Client: The target is the chaperone NapD from Ignavibacteriota, with this sequence: MIIASMIVKVDEEKINDVVLELQKIPNVTTHGIYKKENIIVLVEAESNDQLRDLGRFINSTFDGVIGTYPTFVSADEEFEVARSN

The starting minibinder is: NSESSEEEREVEEAQRFIARLVARAYLRRQGKDPKDNEEVRALVRMVLRQLRQKYPYILDILNN

This is the structural model for those sequences.
């Protein structure tokens, strides 16, 4: 399982509509808009391929999307040390 | 002119915000309480360090 953050950049006049659409995706949550055009998004993906496919889906499906930009991608290994399991 | 300093401050705040989101999500997946505590803060610092090292281009994204 991968936890990733992305910035979804959207034309200012479309961005609220895109937020609503992103919230319909079950493994995606939105966490605010920064600098007018940047939606902060958290994704729980099963693989890097799923994350890539999600980015392509967003770019091609929602009107006004300028681009999707991963800003952090974690592997489960990176957090194994911090786990108490 | 201090416009670039203000943008850097805003980006640092966004990075810290993102680090908190990621850290809390990991703890929630482990069945732990993601409320603000020492474990959350330690994880946030780790994620923030990785954000700065691996993803320094966030400034370019936010400023464009």
């Amino acid at each position: 399982m991968i936890i990733a953050s992305m910035i979804v950049k959207v034309d200012e006049e479309k961005i609220n509509d895109v937020v609503l659409e992103l919230q319909k995706i079950p493994n995606v949550t939105t966490h605010g808009i920064y600098k007018k055009e940047n939606i902060i998004v958290l994704v729980e993906a099963e693989s890097n391929d799923q994350l890539r496919d999600l980015g392509r889906f967003i770019n091609s499906t929602f009107d006004g999307v300028i681009g999707t930009y991963p800003t952090f991608v974690s592997a489960d290994e990176e957090f194994e040390v911090a786990r108490s399991n | 002119n201090s416009e670039s300093s203000e943008e850097e401050r805003e980006v640092e705040e966004a990075q810290r915000f993102i680090a908190r989101l990621v850290a809390r999500a990991y703890l929630r997946r482990q069945g732990k309480d993601p409320k603000d505590n020492e474990e959350v803060r330690a994880l946030v610092r780790m994620v923030l360090r990785q954000l700065r090292q691996k993803y320094p281009y966030i400034l370019d994204i936010l400023n464009n």

Consultant: All the structures and binding effects we discuss are computed predictions, not measurements.

Client: The first trial makes L43R+M46Q in the binder's second helix. What happens?

Consultant: The pair is computed to be neutral, so the starting design stays. Arg43 rests against the target's Phe79 as leucine did. Met46 also lay against that ring, whereas Gln46 only grazes it and neighboring Glu78.

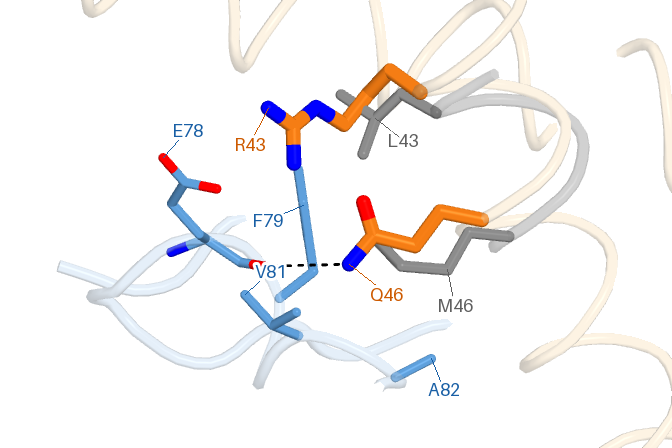
L43R+M46Q near target Glu78 and Phe79, with old side chains in gray, new ones in orange and target residues in blue. These views use one predicted model apiece and draw its polar contacts as dashes; the discussion ignores those that don't recur across predictions.

Client: What about Y26M+Y57V, one mutation in each helix?

Consultant: This is computed to be favorable and becomes the best design so far. Met26 keeps tyrosine's contact with target Ile3 but not Phe79, and Val57 gives up a hydrogen bond to the backbone of target Pro70. Binder Ala25 also gains target Leu42. Flexible methionine may fit this hydrophobic patch better, though the trial doesn't separate the mutations.

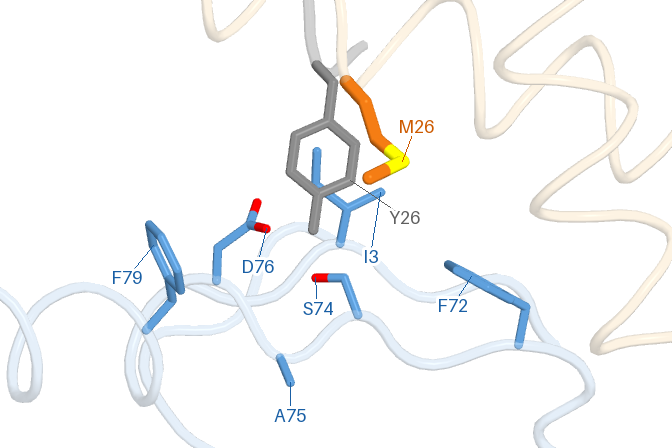
Y26M with target residues including Ile3, Phe72 and Phe79.

Client: And S2P+L21I, in the first helix?

Consultant: Together they are computed to be favorable, and both carry forward. Position 2 has no lasting target contact before or after. Ile21 retains leucine's contact with target His31 and adds Ile40 as the binder shifts. Its branched shape may suit these strands, but the proline could also contribute.

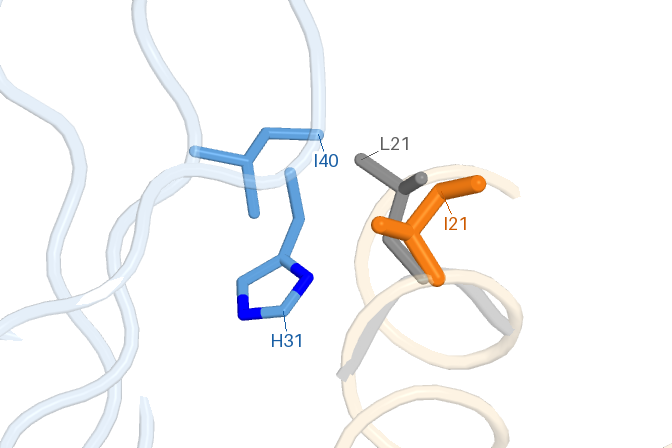
L21I beside target His31 and Ile40, with the earlier binder overlaid on the new pose.

Client: What does A14V do in the same helix?

Consultant: It is computed to be favorable and is kept. Like alanine, valine sits against target Tyr34, and its extra methyl groups probably cover the ring better. The binder shifts again, bringing its Phe17, Ile21 and Val22 against target His31, Leu42 and Phe72, respectively, while some other contacts lapse.

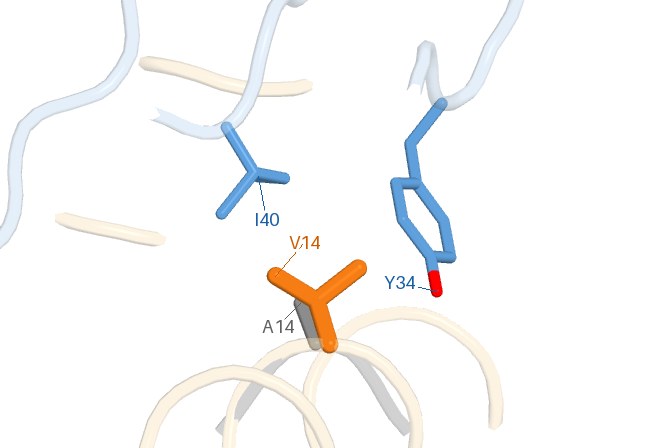
A14V near target Tyr34 and Ile40, with the earlier binder overlaid on the new pose.

Client: How does V47L+Q53F fare in the second helix?

Consultant: It is computed to be strongly unfavorable and is dropped. Leu47 meets target Phe72 as valine did, and position 53 stays off the interface. Binder Leu51 loses target Thr71, but the contacts hardly explain so large a setback.

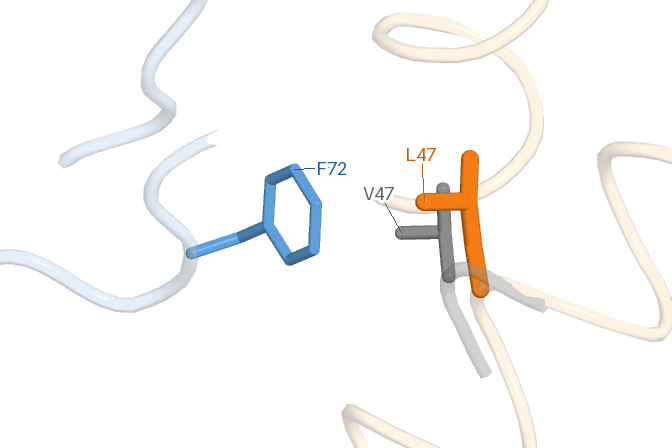
V47L beside target Phe72.

Client: Back in the first helix, what about F17H?

Consultant: Histidine is computed to be favorable and joins the best design so far. Phenylalanine lay against target His31 and Ile40. His17 hydrogen-bonds to the backbone of His31 while touching target Tyr34 and Ile40, so a compact ring that offers a polar bond seems to suit this spot. Binder Lys54 also gains a hydrogen bond to the backbone of target Thr71.

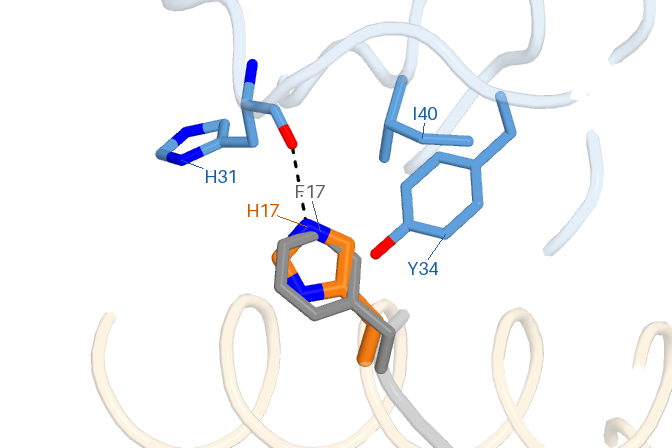
F17H among target His31, Tyr34 and Ile40.

Client: What comes of E10R+I21P, also in that helix?

Consultant: The computed result is about level, and neither is kept. Glu10's salt bridge with target Lys35 gives way to an arginine touching that like-charged residue. Pro21 holds target His31 but loses Leu42, and binder His17 loses its backbone bond while gaining one to target Tyr34. Charge repulsion and a mid-helix proline would usually cost something, so the contacts leave this result unexplained.

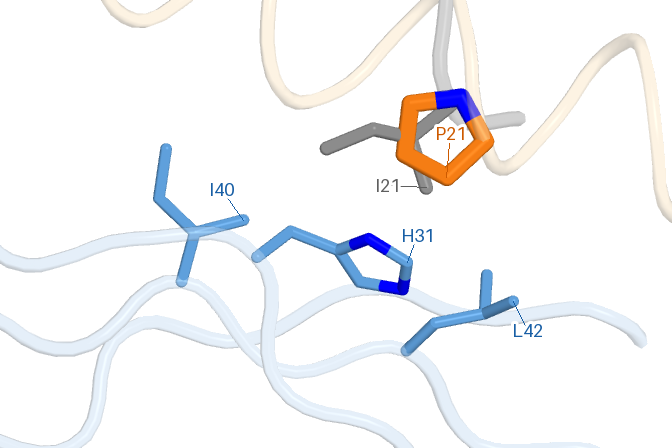
I21P with target His31, Ile40 and Leu42.

Client: And H17Y+I58N, spanning both helices?

Consultant: That pair is computed to be highly unfavorable and is discarded. Tyr17 preserves the backbone bond to target His31, but leans on His31 in place of Tyr34. Position 58 goes from brushing target Thr71 to brushing Pro70. The binder's Lys54 loses its hydrogen bond, and its Ile61 leaves target Ile7. Either the bulkier ring or the loss of a hydrophobic isoleucine could be responsible.

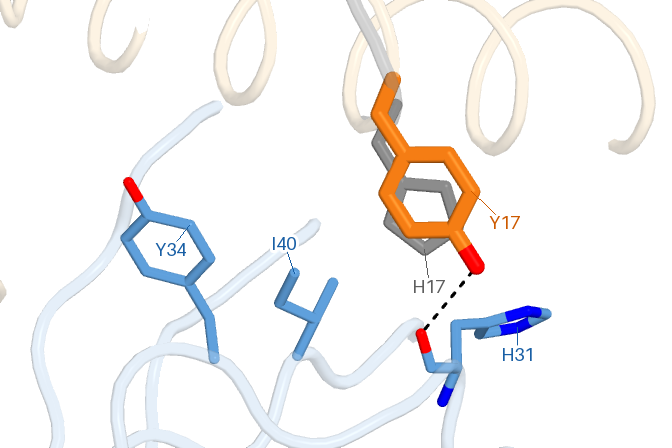
H17Y among target His31, Tyr34 and Ile40.

Client: V57Y restores the original residue in the second helix. What is the effect?

Consultant: It is computed to be unfavorable, so it isn't adopted here. Neither valine nor tyrosine engages the target steadily in this setting. Binder Lys54 loses its bond to target Thr71, which may outweigh packing gained elsewhere.

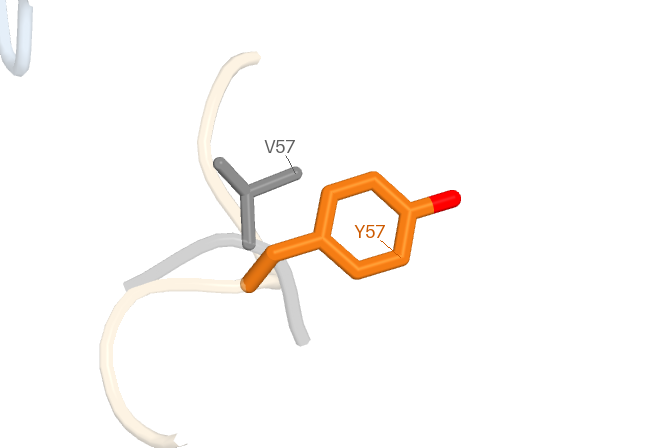
V57Y, with no target residue near enough to be drawn.

Client: What about E10L+V57Y?

Consultant: This combination is computed to be favorable, and both mutations enter the best design so far. Leu10 replaces the salt bridge to target Lys35 with packing, presumably along the lysine's hydrocarbon stem. Tyr57, unlike valine, now rests on target Pro70 and hydrogen-bonds to its backbone. Since V57Y alone is unfavorable, E10L makes the difference, perhaps partly by letting the tyrosine settle into place.

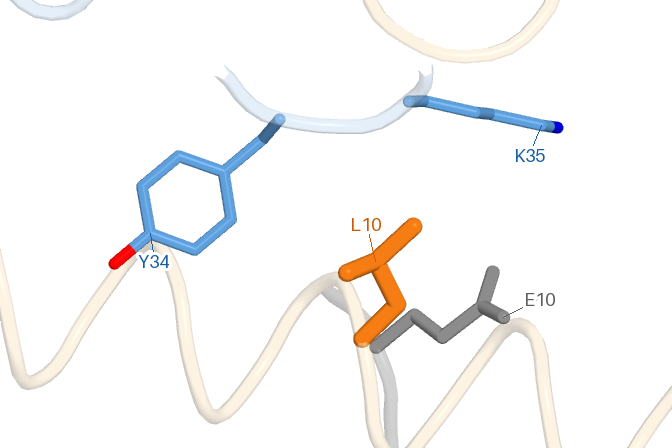
E10L beside target Tyr34 and Lys35.

Client: How does Y55A+N63Y do, toward the end of the second helix?

Consultant: It is computed to make little difference and is left out. Position 55 has no stable target contact at this stage, with either side chain. Tyr63 lies against target Lys35, where asparagine made a hydrogen bond.

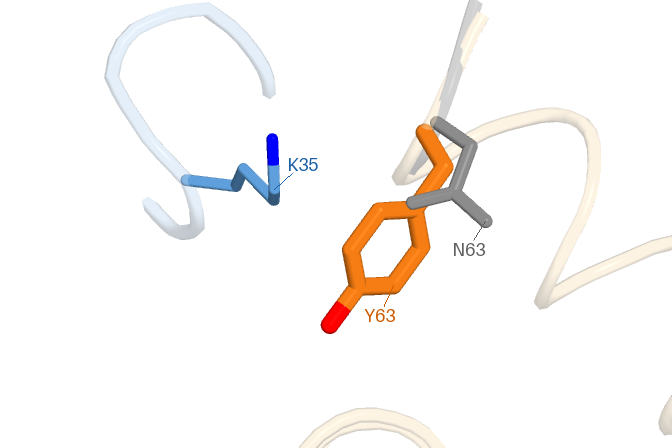
N63Y next to target Lys35.

Client: And L27W+Q50R, one in each helix?

Consultant: The computed effect is neutral, so neither carries forward. Position 27 remains off the interface. Arg50 keeps glutamine's contact with target Phe72 and adds a hydrogen bond to the backbone of Val73, which may merely replace a bond to water.

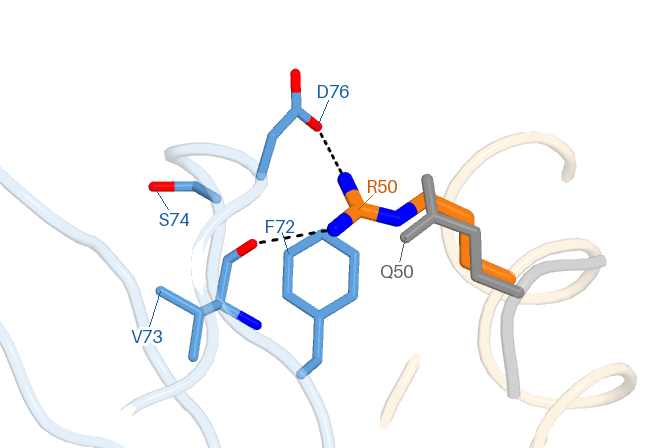
Q50R with target Phe72, Val73, Ser74 and Asp76.

Client: What does N63Y do by itself?

Consultant: It too is computed to be neutral, and Asn63 stays. Exchanging the hydrogen bond to target Lys35 for ring packing appears to be an even trade. That suggests Y55A costs little in the earlier pair.

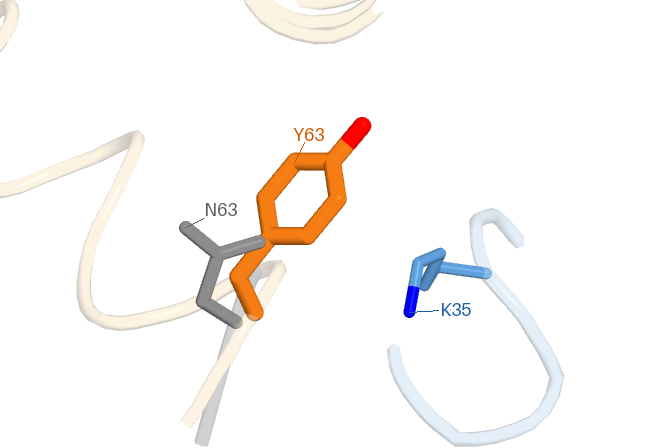
N63Y as a single mutation beside target Lys35.

Client: What about R29V, in the first helix?

Consultant: No real change is computed, and arginine is retained. Valine still touches target Met1 and Ile3 but cannot form arginine's salt bridge with Glu44. The nonpolar contact may matter more here than the charge.

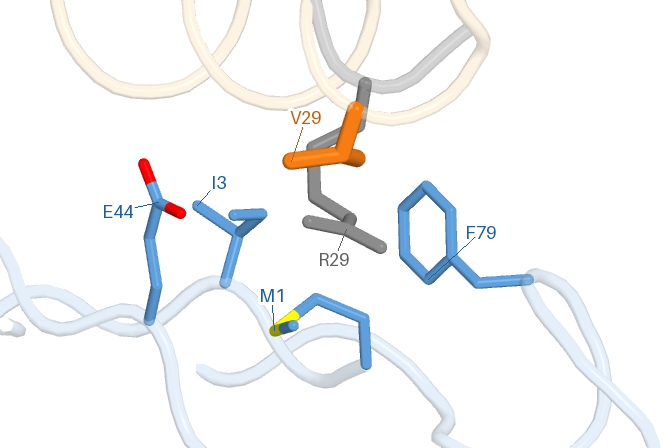
R29V with target Met1, Ile3, Glu44 and Phe79.

Client: And A25G+R29K, a helical turn apart?

Consultant: They are computed to be unfavorable by a wide margin, and both are dropped. Gly25 loses alanine's contacts with target Ile3 and Leu42. The binder sits differently, with Lys29 leaving target Met1, Ile3 and Glu44 to pair with Asp76, Glu77 and Glu80. Glycine may leave a gap and loosen the helix, or lysine may draw it toward that acidic stretch. Neither mutation is tried alone.

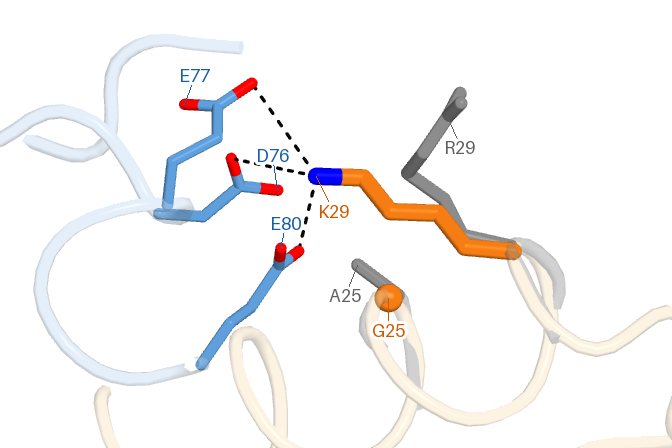
A25G+R29K with target Asp76, Glu77 and Glu80, the earlier binder overlaid on the new pose.

Client: What happens with E3P+Q50R?

Consultant: The pair is computed to be on a par with the best design so far, which stands. Position 3, near the binder's amino terminus, has no steady partner either way. Arg50 meets target Phe72 as glutamine does, this time without the added hydrogen bond.

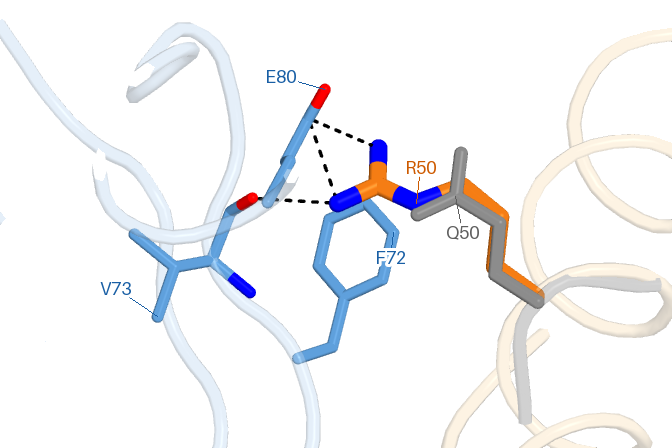
Q50R near target Phe72, Val73 and Glu80.

Client: And V47I, in the second helix?

Consultant: Isoleucine is computed to be neutral, so valine remains. Both touch target Phe72, and the extra carbon brings no evident gain. Both also branch next to the backbone, unlike leucine, although the earlier setback with V47L could equally come from Q53F.

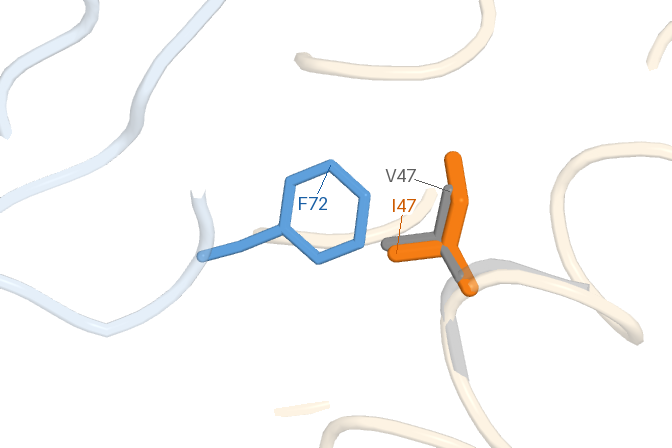
V47I beside target Phe72.

Client: Which design is best overall?

Consultant: It is the one reached with E10L+V57Y, computed to be far more favorable than the start, with a confidently predicted interface. It carries S2P+E10L+A14V+F17H+L21I+Y26M, and position 57 is back to tyrosine.

Its sequence is: NPESSEEERLVEEVQRHIARIVARAMLRRQGKDPKDNEEVRALVRMVLRQLRQKYPYILDILNN

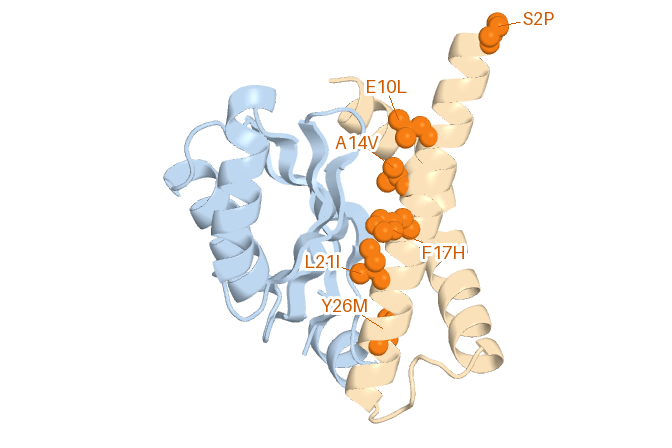
The whole final complex, with the target in pale blue, the binder in pale orange and side chains that differ from the start as orange spheres.

Client: So what does this target want from a binder?

Consultant: The predictions favor mostly nonpolar side chains laid across NapD's strands. On the first helix, the clearest support is for Leu10 against target Lys35, Val14 against target Tyr34, and His17 bonding to the backbone of target His31. Ile21, Ala25 and Met26 continue that face over the target's His31, Leu42, Ile3 and Phe72, though their evidence comes from paired mutations. Position 29 covers target Met1 and Ile3 with either arginine or valine.

On the second helix, valine or isoleucine at 47 suits target Phe72. Binder Lys54 and Tyr57 bond to the target backbone at Thr71 and Pro70, with the return to tyrosine favored only alongside Leu10. Binder Ile61, never varied, lies on target Ile7 and Tyr69.

The predictions argue against glycine at 25 with lysine at 29, leucine at 47 with phenylalanine at 53, and tyrosine at 17 with asparagine at 58. They also give little reason to protect the salt bridges at 10 and 29, where nonpolar contact is expected to serve at least as well.